Client: I have a nanobody designed against a Dabb family protein from Methylothermaceae.

Target sequence: MKYWLLVSWLFFCGAAMAGDLERPGRVKHVVLIQLKNPEDLGRFMGLSKRLVKLPGVVRYSIGPTVPKEDERKEGFDVGVVVTLENRQALYDYLRHPRHQEIIEAMRPLVARIEVFDFVTH

Starting nanobody: QVQLVESGGALVQPGGSLRLSCAASGFPVSVYDMRWYRQAPGKEREWVAGMNAFLRSTSYEDSVKGRFTISRDDARNTVYLQMNSLKPEDTAVYYCNVPFLGQYWGQGTQVTVSS

A model of the two together, with the target as the first chain:
């Protein structure tokens, strides 16, 4: 009789909930990039993949901007969202030697960059 | 917490030089864009100089171009504004700012260019 209570707790973890909020205290590092040459998209994304395994990265999302029929060339070409464990993890990620190395390779490809960081609640 | 502290403002004669400092804490200056603004009495706050962290590029308002230089010291976590060939119209309170980390401002440092 004392073991049946443990079984009922195990089945609570299987409930899939669409649209759940992420736990509080993570950092979203949001980056919008305009490339100097649009044909460098593949090269930029290949460099970006090398950042995924850095310490403190919870999730890494990168992709081309959703196309718009009348979008001006002043628009951004690439979106990046990096989820980090906390604010200190963000700073350690940005200062990491591997991050610096990749940024050096990316820099010549970039015309514009916008960064927006926020903490989940 | 993010904090910015400006220093180095003084009274100086026309043609003189000053170096302003912006000591930052709570974030690394090497990875965020940093800006200098100034506000003269009775005027709107105006942009003076900026540094893009990723691009390593600098930019300046036309009236200070060639006279002012923005730089940083990553080891001290500090941003500088070197001001040369100062003019009376450079008289203002100077502020540093980190716009993309909650748009934080310092308290300002007074620069007065006068005989």
């Amino acid at each position: 009789m004392k073991y049946w209570l443990l079984v009922s707790w195990l089945f609570f973890c299987g409930a899939a909930m669409a649209g759940d909020l992420e736990r509080p205290g993570r950092v979203k590092h949001v980056v919008l990039i305009q490339l100097k040459n649009p044909e460098d998209l593949g090269r930029f994304m290949g460099l970006s993949k090398r950042l995924v395994k850095l310490p403190g990265v919870v999730r890494y999302s990168i992709g081309p901007t959703v196309p718009k029929e009348d979008e001006r060339k002043e628009g951004f070409d690439v979106g990046v969202v990096v989820t980090l464990e906390n604010r200190q993890a963000l700073y350690d990620y940005l200062r990491h030697p591997r991050h610096q190395e990749i940024i050096e390779a990316m820099r010549p490809l970039v015309a514009r960059i916008e960064v927006f960081d926020f903490v989940t609640h | 917490q993010v904090q910015l502290v400006e220093s180095g403002g003084a009274l100086v004669q026309p043609g003189g030089s000053l170096r302003l400092s912006c000591a930052a804490s709570g974030f690394p200056v090497s990875v965020y864009d940093m800006r200098w603004y100034r506000q003269a009495p009775g005027k709107e706050r105006e942009w003076v100089a900026g540094m893009n962290a990723f691009l390593r590029s600098t930019s300046y308002e036309d009236s200070v171009k060639g006279r002012f230089t923005i730089s940083r010291d990553d080891a001290r976590n500090t941003v500088y504004l070197q001001m040369n060939s100062l003019k009376p119209e450079d008289t203002a309170v100077y502020y540093c700012n980190v716009p993309f980390l909650g748009q934080y401002w310092g308290q300002g440092t007074q620069v007065t260019v006068s005989s």

How does it sit?

Consultant: Numbering runs sequentially along each chain, without an antibody scheme. In CDR1, the binder's Phe27, Pro28, Val31 and Tyr32 cover a target helix at Tyr91 and Leu94. The Gly26 backbone hydrogen-bonds to Tyr91, and Tyr32 to the target's Asp117.

In CDR2, Phe54 lies against the target's Ile103, Met106, Arg107, Val110 and Ile113, with Leu55 alongside, while Arg56 forms a salt bridge with the target's Glu104. In CDR3, Phe100 meets the target's Val115. All structures and binding effects here are computed, and none is measured.

Client: Each step edits the incumbent, the best design so far. What happens with Phe27→Ile and Phe54→Leu?

Consultant: The variant ranks lower. Both edits trade an aromatic ring for a smaller aliphatic side chain, at the target's Tyr91 and its Ile103 patch respectively. No reliable pose emerges, so lost packing is only an inference.

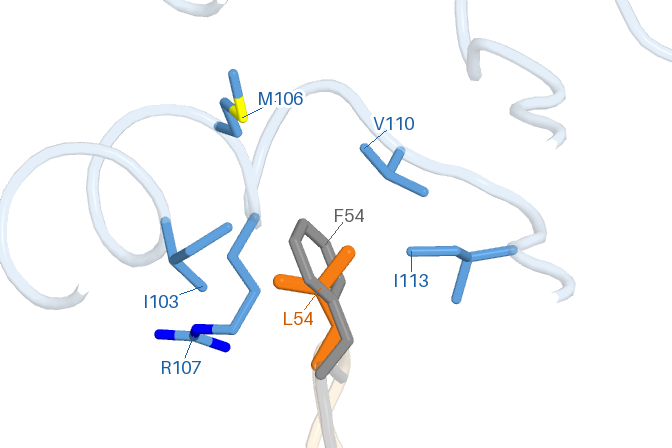
Phe54→Leu is shown near Ile103, Met106 and Ile113, with the old side chain gray, the new one orange and target residues blue. Throughout, dashed lines are the polar contacts of just the one model drawn; some don't hold up in repeat predictions, and the text doesn't count them.

Client: And Phe54→Leu with Phe100→Leu?

Consultant: Computed binding goes down, and the placement is uncertain. The rings that met the target's Ile103 patch and Val115 are gone. The shared edit casts suspicion on Leu54 without isolating it.

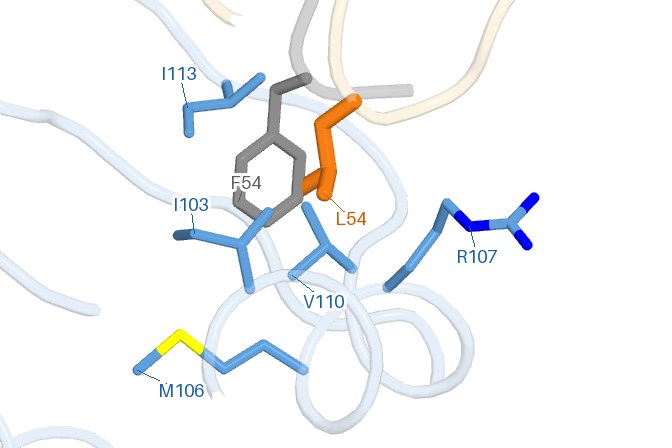
Phe54→Leu appears beside the target's Ile103, Arg107 and Val110.

Client: What about Pro28→Asp, Arg56→Leu and Pro99→Asn, one in each CDR?

Consultant: This ranks far higher and becomes the incumbent. Where Pro28 only rested against the target's Tyr91, Asp28 hydrogen-bonds to it through backbone and side chain. Leu56 gives up the Glu104 salt bridge but still lies along the target's Arg107, plausibly relieving repulsion between neighbouring arginines. Position 99 makes no lasting contact before or after.

Elsewhere, the binder's Leu101 gains packing on Arg87, Leu90 and Asp117, while Gly26 and Phe27 release Tyr91 and Tyr32 loses its Asp117 bond. No single edit can claim the gain.

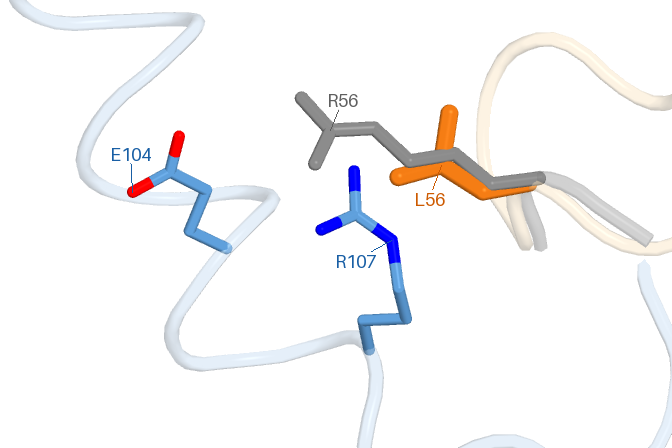
Arg56→Leu is drawn with the target's Glu104 and Arg107.

Client: How do Tyr32→Arg, Ala53→Gly and Leu56→Phe fare?

Consultant: They underperform in silico. Arg32 exchanges packing on the target's Tyr91 and Leu94 for a salt bridge with Asp117. Gly53 loses alanine's faint touch on Arg107, which Phe56 still covers. The binder's Phe100 gains Leu90, but Asp28 loses its backbone bond to Tyr91, so the losses may outweigh the gains.

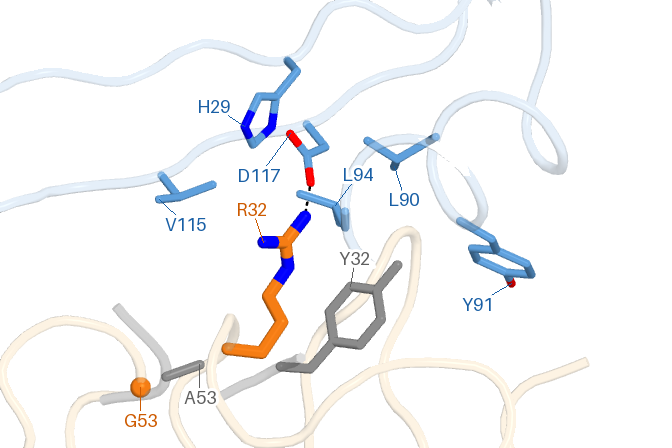
Tyr32→Arg and Ala53→Gly are shown with the target's Tyr91, Leu94 and Asp117.

Client: Suppose we take Phe54→Gln and Phe100→Leu?

Consultant: The modelled interaction gets much weaker, with no dependable pose. A polar amide probably suits the target's greasy Ile103 patch poorly, and the ring at 100, by now against Tyr91, disappears too.

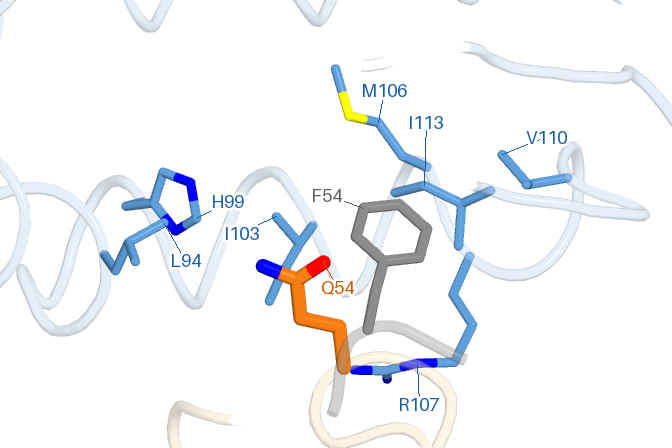
Phe54→Gln, laid onto the earlier design's pose, is shown near the target's Ile103, Met106 and Ile113.

Client: What of Phe54→Ile, Leu55→Met and Phe100→Leu?

Consultant: That ranks far lower. The binding position is unresolved, but all the replacements are hydrophobic, which suggests shape also matters where the binder's Phe54 and Leu55 covered the target's Val110 and Ile113.

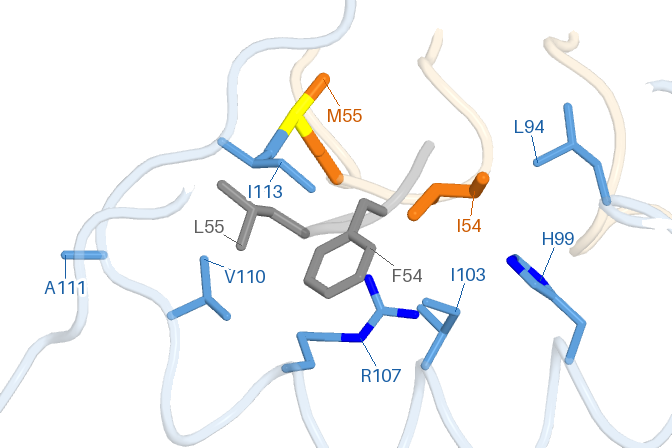
Phe54→Ile and Leu55→Met appear with the target's Ile103, Val110 and Ile113.

Client: And Asp28→Asn, Tyr32→Arg and Phe100→Leu?

Consultant: Computed binding goes up, giving a new incumbent. Asn28 preserves aspartate's hydrogen bonds to the target's Tyr91 without the charge. Arg32 again trades packing for the Asp117 salt bridge. Leu100 only grazes Tyr91, but the binder's Phe27 and Val31 now press against it. Arg32 and Leu100 both featured in lower-ranked variants, so the accompanying edits evidently matter.

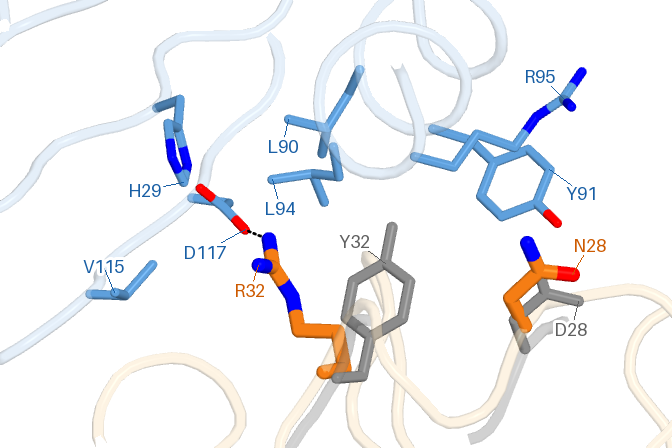
Tyr32→Arg and Asp28→Asn are drawn with the target's Tyr91, Leu94 and Asp117.

Client: Where do Phe27→Leu, Val31→Ile and Leu55→Asn lead?

Consultant: To a much weaker modelled interaction and an unsettled pose. The CDR1 edits reshape side chains that fitted against the target's Tyr91 helix, while Asn55 replaces a hydrophobic partner of Val110 and Ile113 with a polar one. Any could be responsible.

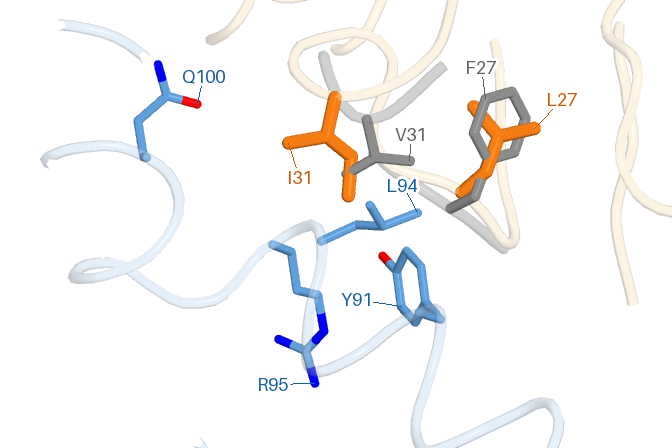
Val31→Ile and Phe27→Leu, laid onto the earlier design's pose, are shown by the target's Tyr91, Leu94 and Arg95.

Client: How about Arg32→Ile, Phe54→Gln and Leu56→Tyr?

Consultant: The variant underperforms badly in silico and has no trustworthy placement. Isoleucine cannot form a salt bridge with the target's Asp117, glutamine again replaces the ring at the hydrophobic patch, and tyrosine adds bulk where leucine met Arg107.

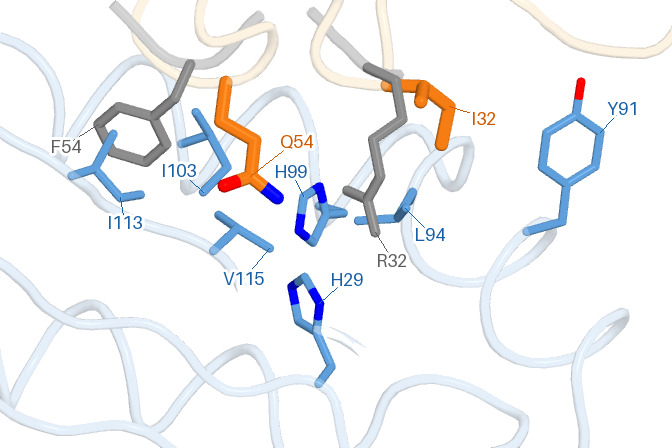
Phe54→Gln and Arg32→Ile appear with the target's Leu94, Ile103 and Ile113.

Client: What do Gly26→Arg, Arg32→Ile and Phe54→Trp do?

Consultant: Computed binding goes down sharply. Trp54 retains phenylalanine's contacts, and the binder's Leu55 gains the target's Arg112. However, Ile32 only brushes Leu94 in place of the Asp117 salt bridge, Arg26 loses glycine's light touch on Tyr91, and Val31 lets go of Tyr91. The contacts point toward a loosened CDR1, without clearing tryptophan.

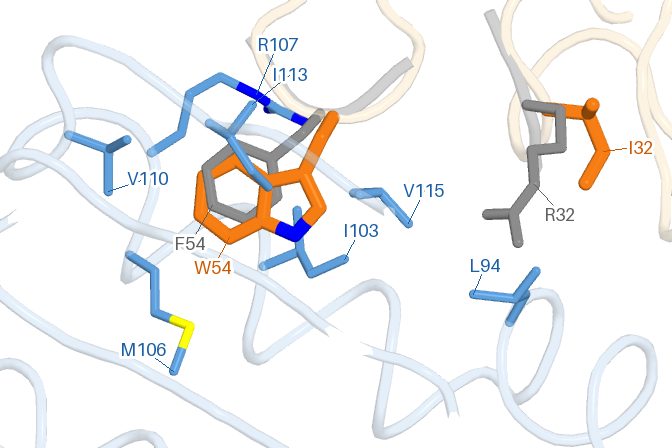
Phe54→Trp and Arg32→Ile are shown with the target's Leu94, Ile103 and Met106.

Client: Take Val31→Trp, Arg32→Tyr and Phe54→Glu.

Consultant: These rank far lower, and no clear pose forms. Trp31 may crowd the target helix where valine met Tyr91, Leu94 and Arg95. Tyr32 forfeits the salt bridge, and burying Glu54's charge in the hydrophobic patch would probably be costly.

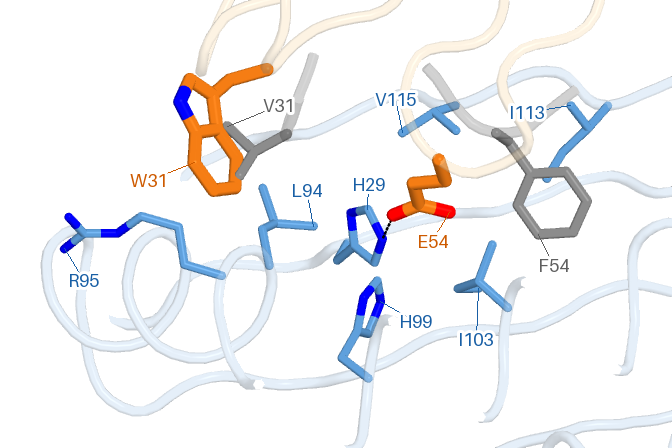
Phe54→Glu and Val31→Trp are drawn with the target's Leu94, Arg95 and Ile103.

Client: And Ala53→Val, Phe54→Leu and Leu100→Phe?

Consultant: The modelled interaction gets far weaker. Val53, like alanine, scarcely reaches the target's Arg107. Leu54 keeps Ile103, Ile113 and the backbone bond to Arg107, but loses packing on Met106, Arg107 and Val110. Phe100 packs against Leu90 and Tyr91, and both its backbone and the binder's Tyr104 bond to Arg87. Those gains apparently cannot offset an underfilled patch.

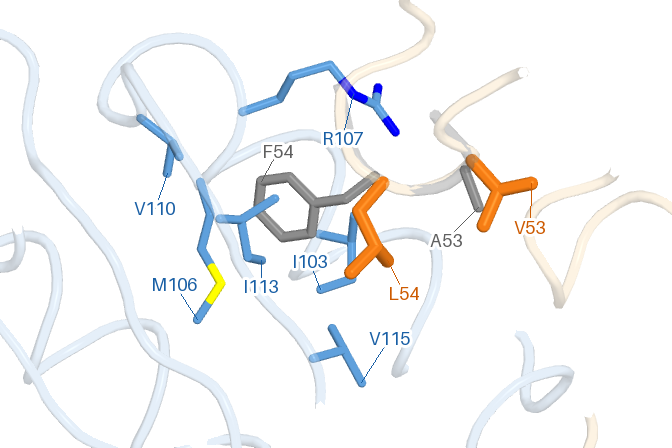
Phe54→Leu and Ala53→Val appear beside the target's Met106, Arg107 and Val110.

Client: What comes of Asn28→Asp and Arg32→His?

Consultant: It underperforms in silico. His32 loses the bridge to the target's Asp117 and just skims Leu94. Asp28 loses the Tyr91 bonds and merely approaches Arg95. The binder's Phe27 and Val31 also leave Tyr91, though Leu100 gains it and Leu101 gains Phe118. Aspartate bonded well earlier, so a wider CDR1 shift seems likelier than a problem with its charge alone.

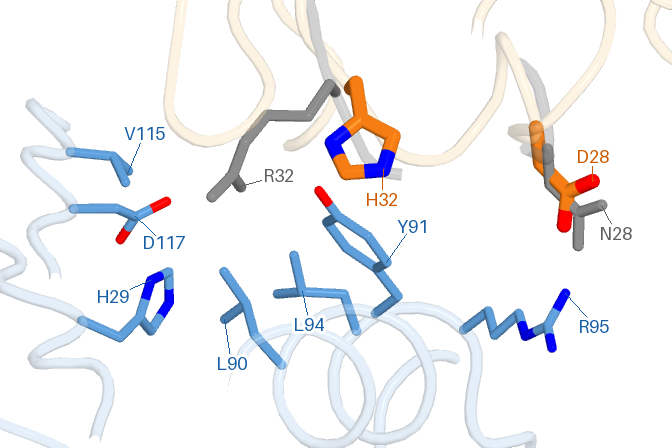
Arg32→His and Asn28→Asp are shown with the target's Tyr91, Arg95 and Asp117.

Client: What about Arg32→Lys with Leu55→Tyr?

Consultant: Computed binding goes down steeply, leaving the pose in doubt. Lysine keeps the charge but may not reproduce arginine's geometry at the target's Asp117, and tyrosine may be too bulky against Val110 and Ile113.

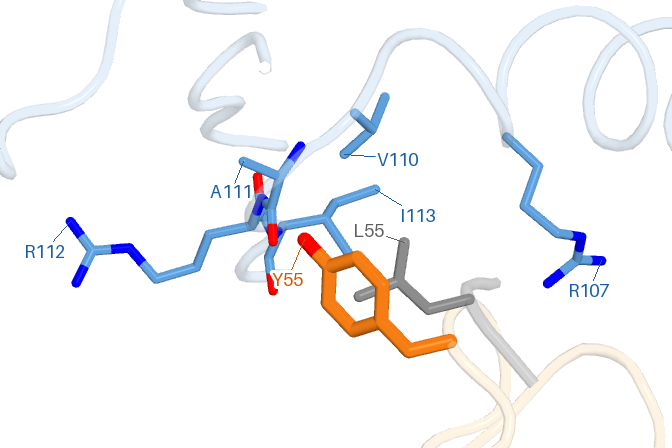
Leu55→Tyr is drawn with the target's Val110, Arg112 and Ile113.

Client: And two CDR2 edits, Phe54→Tyr and Leu56→Tyr?

Consultant: The pair ranks much lower, without a convincing pose. Tyr54 adds only a hydroxyl, but the target's hydrophobic patch may offer it no partner. Tyr56, replacing the leucine on Arg107, could equally be at fault.

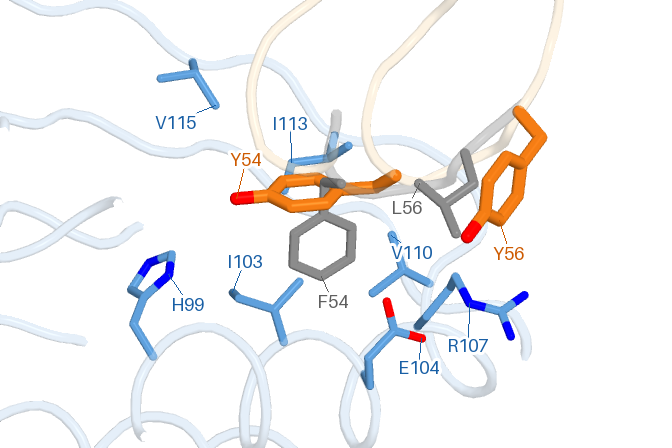
Phe54→Tyr and Leu56→Tyr appear with the target's Ile103, Glu104 and Arg107.

Client: How do Phe54→Ile, Leu56→Phe and Leu101→Ala compare?

Consultant: They heavily underperform in silico, and placement is unreliable. Besides reshaping CDR2, they truncate a leucine that lay against the target's Val27, Arg87, Leu90 and Asp117. Alanine probably cannot span that surface.

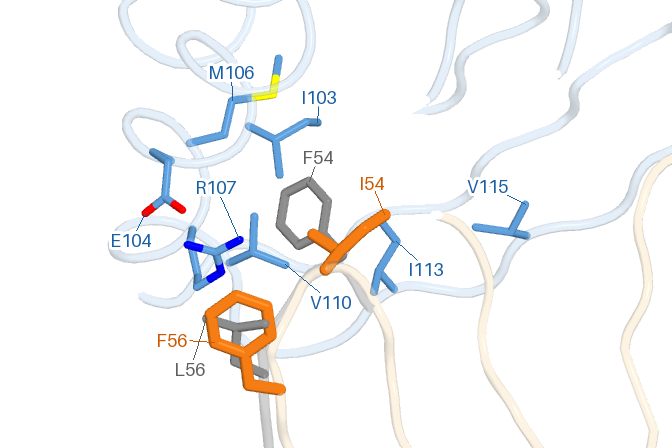
Phe54→Ile and Leu56→Phe are shown near the target's Ile103, Arg107 and Ile113.

Client: What happens with Arg32→Phe and Leu100→Phe?

Consultant: The modelled interaction gets stronger, and this becomes the incumbent. Phe32 surrenders the salt bridge to pack on the target's Tyr91 and Leu94. Where leucine only grazed Tyr91, Phe100 lies against both it and Arg87, bonding to Arg87 through its backbone.

The binder's Tyr104 also bonds to Arg87, while Leu101 loses its own backbone bond there but gains Phe118 and Val119. Broader packing plausibly repays the lost charge pair, though the edits share the credit.

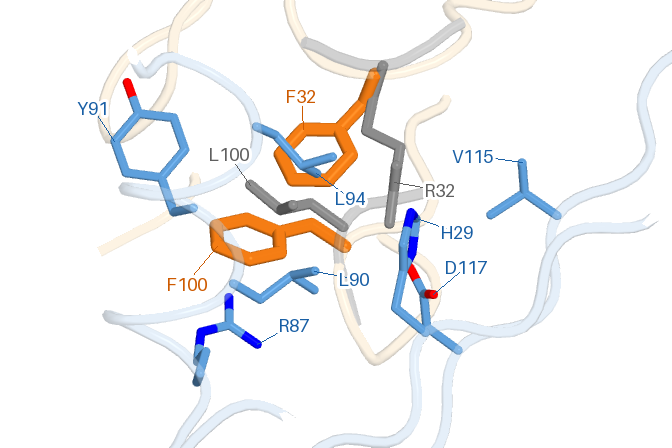
Arg32→Phe and Leu100→Phe are drawn with the target's Arg87, Tyr91, Leu94 and Asp117.

Client: And Phe27→Trp, Leu56→Val and Tyr104→Leu?

Consultant: That ranks far lower. Trp27 still meets the target's Tyr91, but the binder's Phe32 no longer does, perhaps displaced by the larger ring. The shorter Val56 hardly reaches Arg107, and Leu104 lacks a hydroxyl to bond with Arg87.

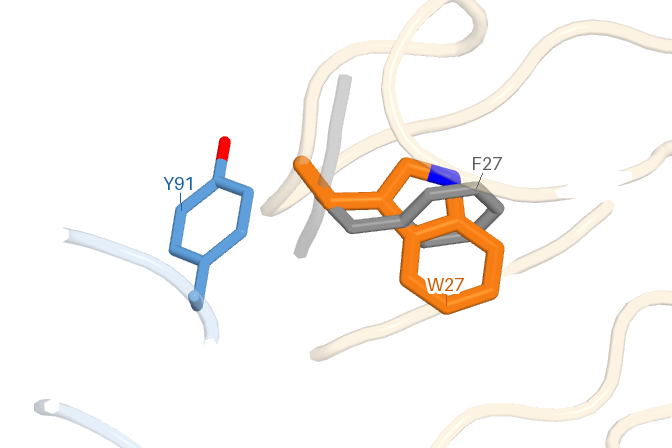
Phe27→Trp is shown beside the target's Tyr91.

Client: Which design comes out best overall?

Consultant: The incumbent from the Arg32→Phe and Leu100→Phe step. It ranks far higher than the start and has a confidently predicted interface. Its net edits are Pro28→Asn, Tyr32→Phe, Arg56→Leu and Pro99→Asn.

Its sequence: QVQLVESGGALVQPGGSLRLSCAASGFNVSVFDMRWYRQAPGKEREWVAGMNAFLLSTSYEDSVKGRFTISRDDARNTVYLQMNSLKPEDTAVYYCNVNFLGQYWGQGTQVTVSS

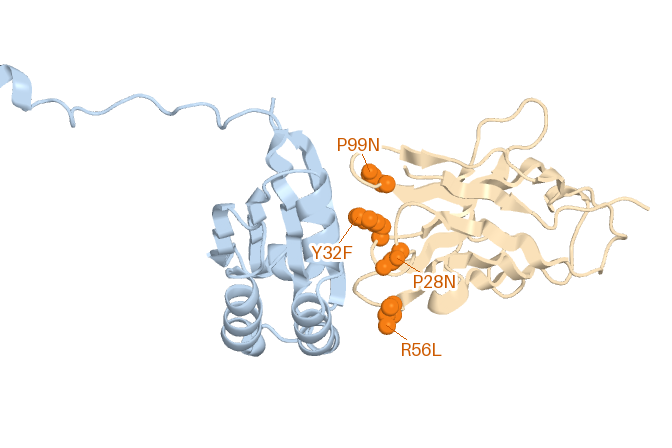
The whole final complex shows the target in pale blue and the binder in pale orange, with side chains that differ from the start as orange spheres.

Client: So what does this target want from a binder?

Consultant: The predictions favor close hydrophobic packing supported by hydrogen bonds. Around the target's Tyr91 and Leu94, they favor aromatic Phe27 and Phe32, compact Val31 and a hydrogen-bonding Asn28. Arginine at 32 is a workable alternative that reaches Asp117.

The target's Ile103, Met106, Val110 and Ile113 patch favors Phe54, flanked by Leu55, with an uncharged Leu56 along Arg107. In CDR3, the predictions favor Phe100 against Arg87 and Tyr91, Leu101 reaching Leu90 and the neighbouring strands, and Tyr104 bonding to Arg87.

Above all, they argue against replacing Phe54: every variant doing so ranks lower, although each carries other edits. With the same caveat, they disfavor polar or bulkier residues at 55, enlarging 31, changing the ring at 27, shortening 56 or 101, and removing the hydrogen-bonding side chain at 104.